Designing a minibinder for an ArsR family regulator

The target is an ArsR family transcriptional regulator from the bacterial candidate phyla. Its site spans helices, strands and loops, with hydrophobic side chains lying among charged and polar ones.

Target sequence: MTLMREARYRAEAEVFHALAHPVRLQLLDFLAEGPHCACEIEPEFSRDQSTISRHLIALKRAGLVQARREGVRVIYHLSDARIQKARELIRDFIADRAREHAAVLAQGG

Starting binder, 90 residues: GYEEAVDAVIDFGGDADTLIELFEALLEAAEEDFEENPEELDEEDVEDAQLLFLFFYQSNRRRIEANPRARRLFRQIYQIFEDMLEAAAQ

Modelled complex:
Amino acid sequence: MTLMREARYRAEAEVFHALAHPVRLQLLDFLAEGPHCACEIEPEFSRDQSTISRHLIALKRAGLVQARREGVRVIYHLSDARIQKARELIRDFIADRAREHAAVLAQGG
Amino acid sequence: GYEEAVDAVIDFGGDADTLIELFEALLEAAEEDFEENPEELDEEDVEDAQLLFLFFYQSNRRRIEANPRARRLFRQIYQIFEDMLEAAAQ
């Protein structure tokens, strides 16, 4: 495996690592509705503002969200919709397995 | 340094006098880092620290704006972060 291929695997893993938290997944869904300021984000979560802001920084460092400052206001938005499209496929996979399991239990009954 | 001082501010949930002390400590730490080691400032680290601080401000806006000293310190901290970002971008 070349050094360039290793770097691509590391970059991919870093994105999945940033996605591997329920609150960060919820933040991405909220931002998929459009750009939001801190004042709109914090009330939607039952977490400390410091916890939410640190999750947003983690998503920003992974390239999943961007921050724009308008004076003292901070506006967060998704960097690219493709991550949410990939998550739709993962959700479909999860749903299909859940239906298959439920069907097995009903037949086994 | 300024990163530890930002962490202390945003984790704070106490009274107004302690908030002022934490703002003063943050301003002092940021001024010291800017004056003594401007070439060691990392743009992404400074930007992230400012974003955390601004998120804290938005969550505590009424409390900060109601206190003239907190309001003044907030503006000084905002300005030193802008200066630090400019220096880090060079």

All structures here are computed, and each outcome comes from a prediction of the interface rather than a measured affinity. Edits are always in the binder. Each mutant is made from, and compared with, the current lead, which at first is the starting design.

1. Q: What happens with Ile10 to Arg, Asp45 to Glu and Phe55 to Asn? Ile10 touches target Gln49, Ser50 and Arg54, Asp45 pairs with target Arg61, and Phe55 sits among target residues including Ala38, Ile52 and Leu56. A: A large loss is predicted. Arg10 lies near the like-charged target Arg54, Glu45 loses the salt bridge, and Asn55 trades much of the ring's packing for hydrogen bonds to target Ser53 and Tyr76. Any of these could contribute.

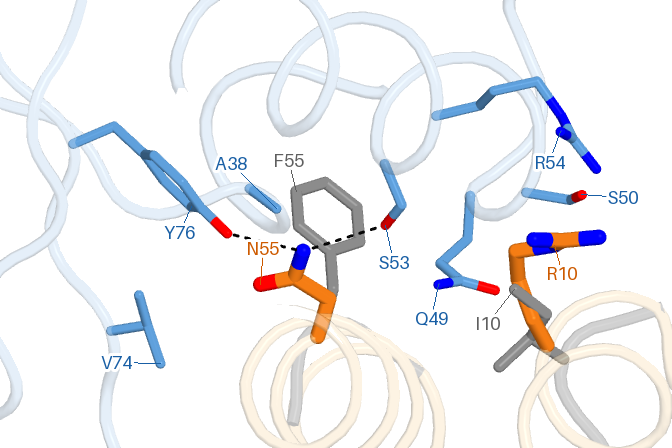
Phe55 to Asn and Ile10 to Arg, with old side chains gray, new ones orange, and target residues including Ser53, Arg54 and Tyr76 blue. Dashes in these pictures mark polar contacts in a single prediction; the text counts only contacts that most of the models share.

2. Q: How do Ile10 to Leu and Ala70 to Leu fare? Ile10, in helix 1, rests against target Ser50 and Arg54, while Ala70, in helix 4, has no lasting target contact. A: The pair is expected to reduce affinity. Leu10 keeps the same partners and Leu70 finds none, but binder Asp11 loses its hydrogen bond to target Ser50. The different branching of leucine may disturb its neighbor.

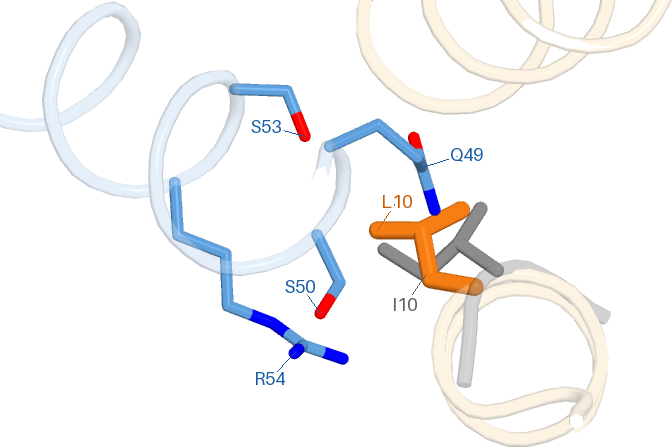
Ile10 to Leu, with target Gln49, Ser50 and Arg54.

3. Q: What follows from Asp11 to Asn and Thr18 to Ser? Asp11 hydrogen-bonds to target Ser50 and pairs with target Arg54. Thr18, in helix 2, has no regular target partner. A: Predicted binding is greatly impaired, and the binder cannot be placed reliably. Removing the charge facing target Arg54 is a plausible cause, though that edit is not tested alone.

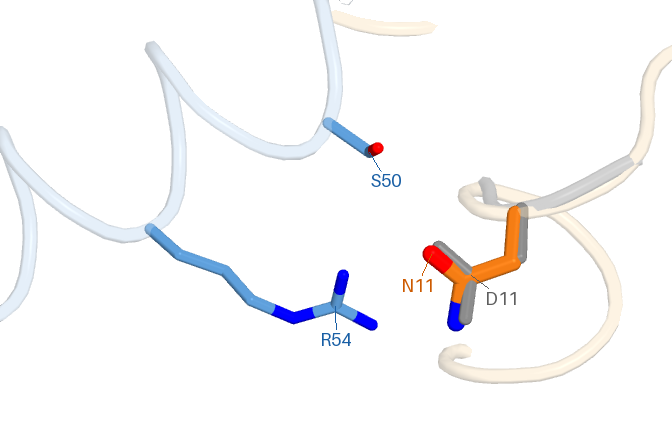
Asp11 to Asn, overlaid on the lead's pose, with target Ser50 and Arg54.

4. Q: What about Asp17 to Glu, Gln50 to Phe and Gln58 to Glu? Asp17 is off the interface, while in helix 3 Gln50 touches target Arg69 and Gln58 touches target Ala38. A: This mutant is expected to enhance affinity and becomes the current lead, with all three edits. Glu17 stays off the target and Phe50 still meets target Arg69. Glu58 adds packing and a backbone hydrogen bond at target Cys39, and binder Tyr78 gains a hydrogen bond to target Arg69. These additions may outweigh some packing lost by binder Leu51 and Phe55.

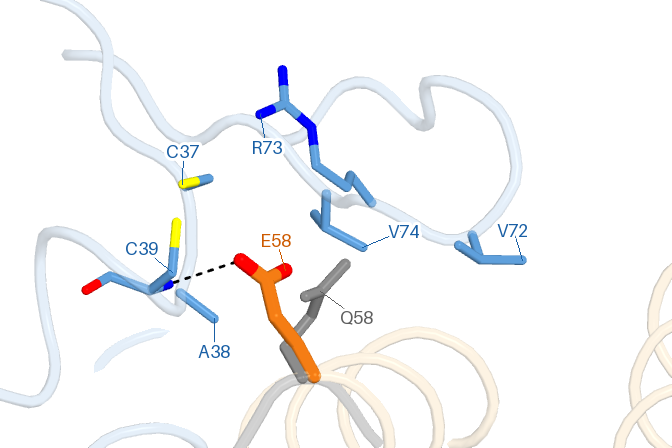
Gln58 to Glu, with target Cys37, Ala38 and Cys39.

5. Q: What do Asp48 to Glu, Leu51 to Lys and Ser59 to Pro do? Asp48 pairs with target Lys60 and Arg61, Leu51 nestles against target Ile57, Lys60, Ala67 and Val74, and Ser59 hydrogen-bonds to target Glu42. A: They bring a large predicted loss, leaving the complex uncertain. Lysine probably suits a hydrophobic patch with positive neighbors poorly, proline may distort helix 3, and the longer acid may misalign its salt bridges.

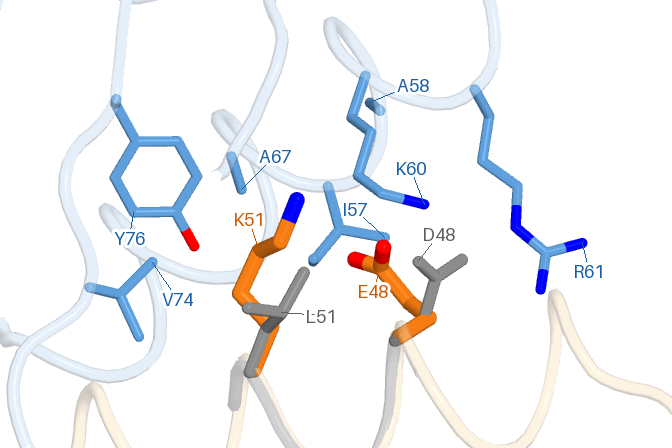
Leu51 to Lys and Asp48 to Glu, overlaid on the lead's pose, with target Ile57, Lys60 and Arg61.

6. Q: How does the binder respond to Glu44 to Gln and Asp48 to Val? Both acids pair with target Arg61, and Asp48 also contacts target Ile57 and Lys60. A: Affinity is expected to fall sharply, and no dependable arrangement emerges. The likely reason is the removal of negative charge opposite a positive patch.

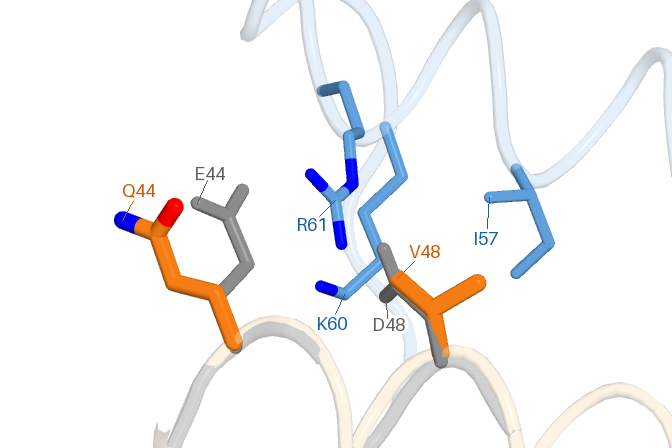
Glu44 to Gln and Asp48 to Val, overlaid on the lead's pose, with target Ile57, Lys60 and Arg61.

7. Q: What comes of Asp7 to His, Glu47 to Tyr and Phe55 to Met? Asp7 pairs with target Arg54, Glu47 pairs with target Lys60, and Phe55 touches target Ala38, Gln49, Ile52, Ser53 and Leu56. A: The mutant is predicted to impair binding severely. Salt bridges give way to hydrogen bonds, from His7 to target Arg54 and from Tyr47 to the backbone of target Ala67. Met55 exchanges target Gln49 and Ile52 for Val74 and Tyr76, and binder Ile10 and Leu52 lose contacts. The new interactions apparently cannot replace the charges and the ring.

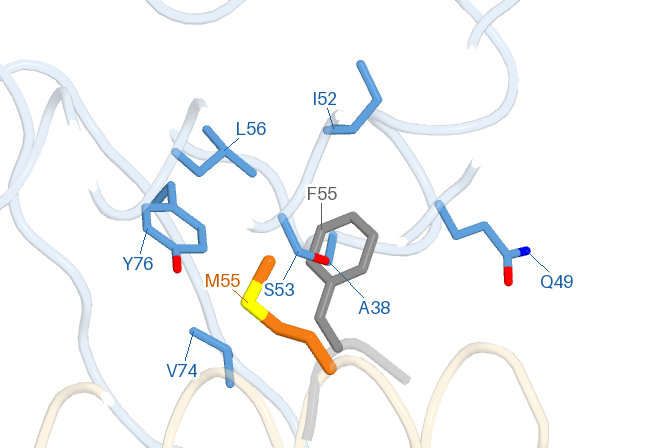
Phe55 to Met, with target Ala38, Ile52, Leu56 and Tyr76.

8. Q: What is the effect of Phe50 to Leu and Phe56 to Leu? The rings lie against target Arg69 and Gln49, respectively. A: The result is a predicted loss. Both leucines keep those partners, and packing elsewhere is both gained and lost, so the contacts offer no clear explanation.

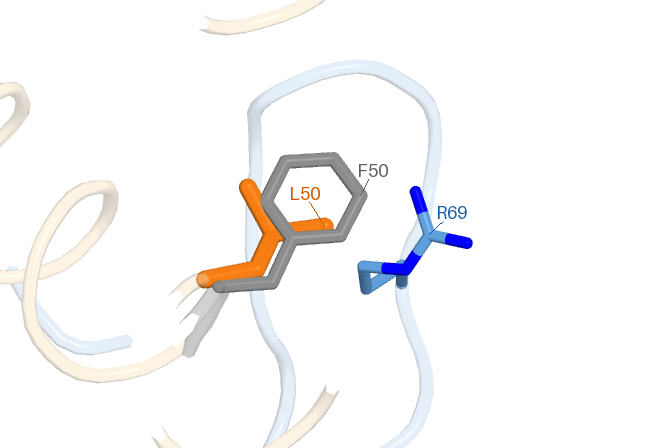
Phe50 to Leu, with target Arg69.

9. Q: What if Phe50 to Leu comes with Pro38 to Gly? Phe50 touches target Arg69, and Pro38 sits in a loop off the interface. A: This pair is predicted to improve binding, and both edits enter the current lead. Leu50 stays against target Arg69 and binder Leu51 regains contact with it, but that also happens in mutant 8. The difference may come from keeping binder Phe56 or from a more flexible loop, as Gly38 has no target partner.

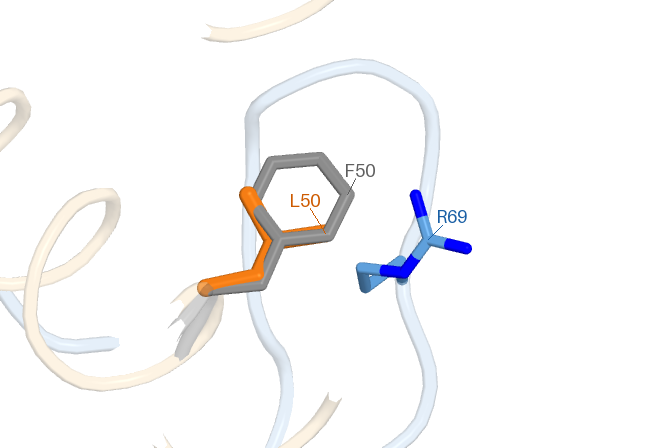
Phe50 to Leu, with target Arg69.

10. Q: How do Asp48 to His, Phe55 to Ala and Tyr57 to Ala fare? Asp48 bridges target Lys60 and Arg61, Phe55 fills the space by target Ile52 and Leu56, and Tyr57 touches target Val72. A: Expected affinity is greatly reduced, with no trustworthy model of the complex. Losing an acid and two rings probably strips helix 3 of both charge pairing and packing.

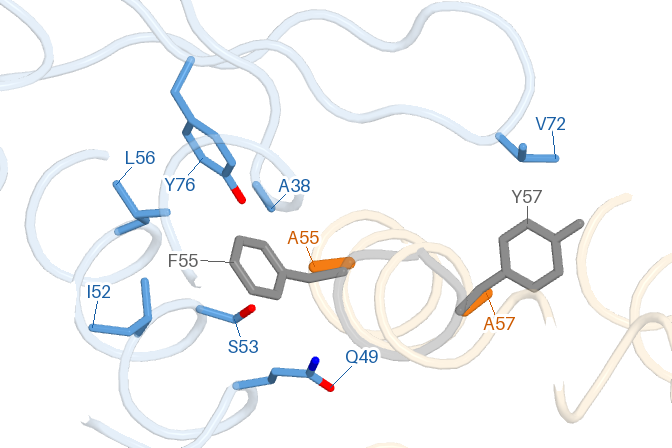
Phe55 to Ala and Tyr57 to Ala, with target Ile52, Leu56 and Val72.

11. Q: What happens with Asp45 to Glu, Tyr57 to Leu and Glu58 to Met? Asp45 pairs with target Arg61, Tyr57 meets target Val72, and Glu58 hydrogen-bonds to the backbone of target Cys39. A: The predicted loss is large, and the binder's position is unresolved. Methionine is a poor substitute for a hydrogen-bonding carboxylate, which may matter here. Glu45 could also miss its salt bridge, as in mutant 1.

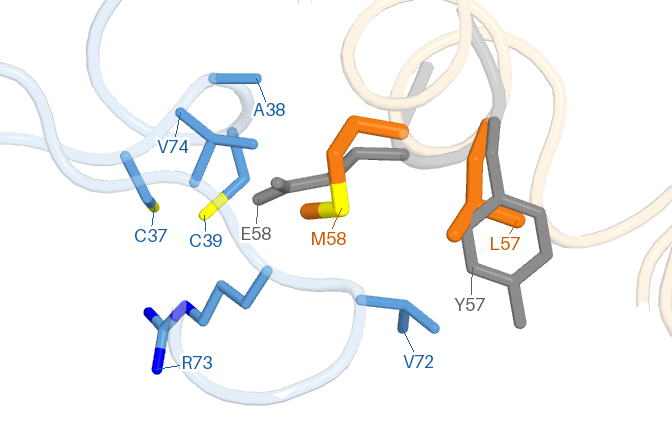
Glu58 to Met and Tyr57 to Leu, overlaid on the lead's pose, with target Ala38, Cys39 and Val72.

12. Q: What about Leu51 to Tyr, Leu54 to Trp and Phe56 to Gln? Leu51 reaches from target Ile57 to Ala67 and Val74, Leu54 lies on target Arg69, Val72 and Val74, and Phe56 touches target Gln49. A: These edits are predicted to impair binding greatly, and no reliable contacts can be assigned. The bulky rings may not fit where the leucines do, and Gln56 gives up an aromatic surface.

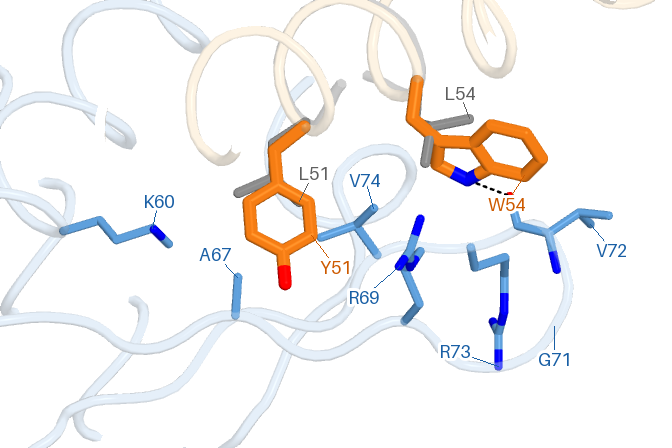
Leu51 to Tyr and Leu54 to Trp, with target Ala67, Arg69, Val72 and Val74.

13. Q: What follows from Leu51 to Trp and Phe56 to Leu? Leu51 occupies the patch around target Ile57 and Val74, and Phe56 rests on target Gln49. A: Affinity is expected to drop steeply, with no settled placement. Crowding by tryptophan is plausible, although Leu56 also appears in the predicted loss of mutant 8.

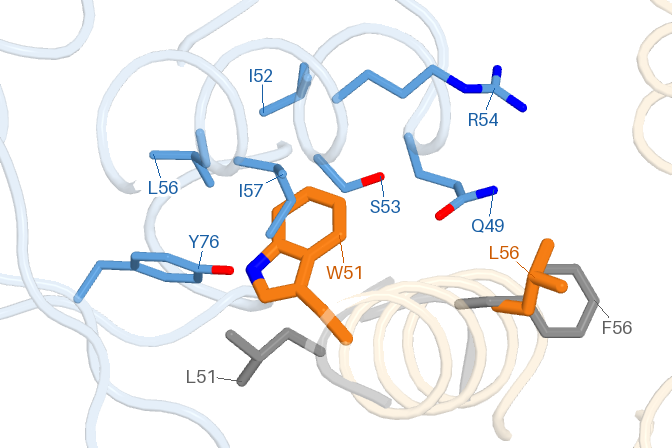
Leu51 to Trp and Phe56 to Leu, overlaid on the lead's pose, with target Gln49, Leu56 and Ile57.

14. Q: What do Glu44 to Lys, Phe56 to Ala and Glu58 to Pro do? Glu44 only grazes target Lys60 and Arg61, Phe56 meets target Gln49, and Glu58 lies along target Cys37 to Cys39. A: They give a large predicted loss and an ill-defined complex. Repulsion of Lys44, lost packing at Ala56 and a helix disturbed by Pro58 are all possible causes.

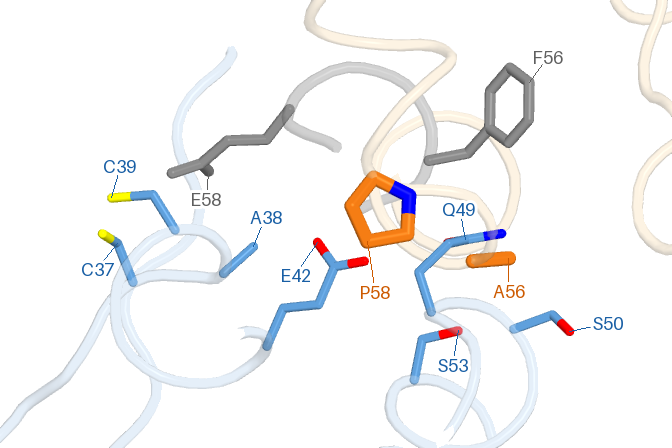
Glu58 to Pro and Phe56 to Ala, overlaid on the lead's pose, with target Ala38, Cys39 and Gln49.

15. Q: What comes of Leu54 to Met and Ser59 to Thr? Leu54 touches target Arg69, Val72 and Val74, and Ser59 hydrogen-bonds to target Glu42. A: Predicted affinity is essentially unchanged, so the current lead stays. Met54 also reaches target Arg73, while Thr59 loses the hydrogen bond but sits against target Ala38, Glu42 and Gln49. Binder Leu51 slips off target Arg69. The gains and losses may cancel.

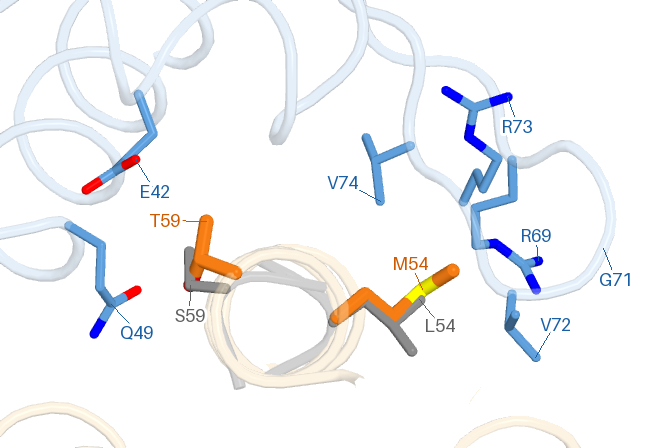
Leu54 to Met and Ser59 to Thr, with target Glu42, Arg69, Val72 and Arg73.

16. Q: What is the effect of Glu58 to Leu, Phe74 to Lys and Leu85 to Glu? Glu58 hydrogen-bonds to the backbone of target Cys39. In helix 4, Phe74 touches target Val72 and Leu85 just brushes target Arg69. A: The mutant is expected to reduce affinity greatly and cannot be positioned with confidence. Leucine has no side-chain hydrogen bond to offer, and the new charges may upset packing against the target or within the binder.

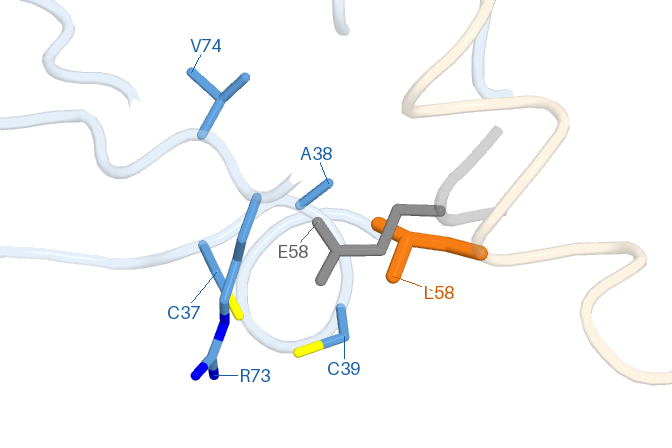
Glu58 to Leu, overlaid on the lead's pose, with target Cys37, Ala38 and Cys39.

The best design is mutant 9, a large predicted gain over the start, with a confidently modelled interface. It carries Asp17 to Glu, Pro38 to Gly, Gln50 to Leu (by way of Phe) and Gln58 to Glu.

Final sequence: GYEEAVDAVIDFGGDAETLIELFEALLEAAEEDFEENGEELDEEDVEDALLLFLFFYESNRRRIEANPRARRLFRQIYQIFEDMLEAAAQ

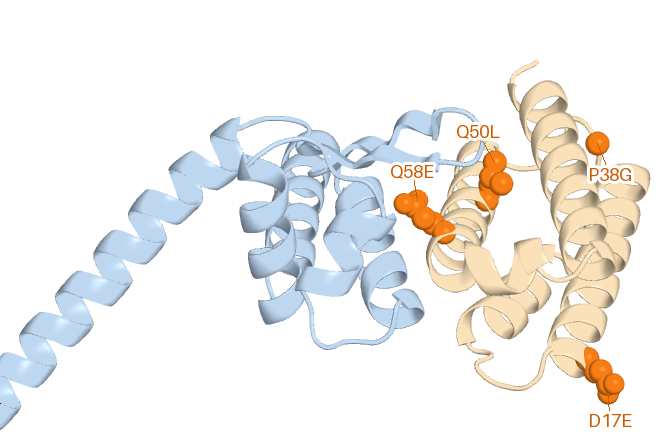
The whole final complex, with the target pale blue, the binder pale orange and side chains that differ from the start as orange spheres.

The predictions favor a hydrophobic center on binder helix 3. Leu51 and Leu54 supply medium-sized side chains for the surface around target Ile57, Val72 and Val74, and methionine appears tolerated at binder position 54. Binder Phe55, Phe56 and Tyr57 supply rings, while Phe74 and Tyr78 help cover target Val72.

Around that center, the favored designs set acids against the target's positive charges: binder Asp7 and Asp11 face target Arg54, binder Asp45, Glu47 and Asp48 face the target's Lys60 and Arg61 patch, and binder Glu82 faces target Arg69. Binder Glu58 offers a hydrogen-bond acceptor to the backbone of target Cys39.

The predictions disfavor mutants that remove the acids facing target Arg54, Lys60 or Arg61. They also disfavor those that put lysine or a bulky ring at binder position 51, replace binder Phe55 or Phe56, or bring proline into helix 3. Every mutant combines edits, so these preferences for single positions remain inferences.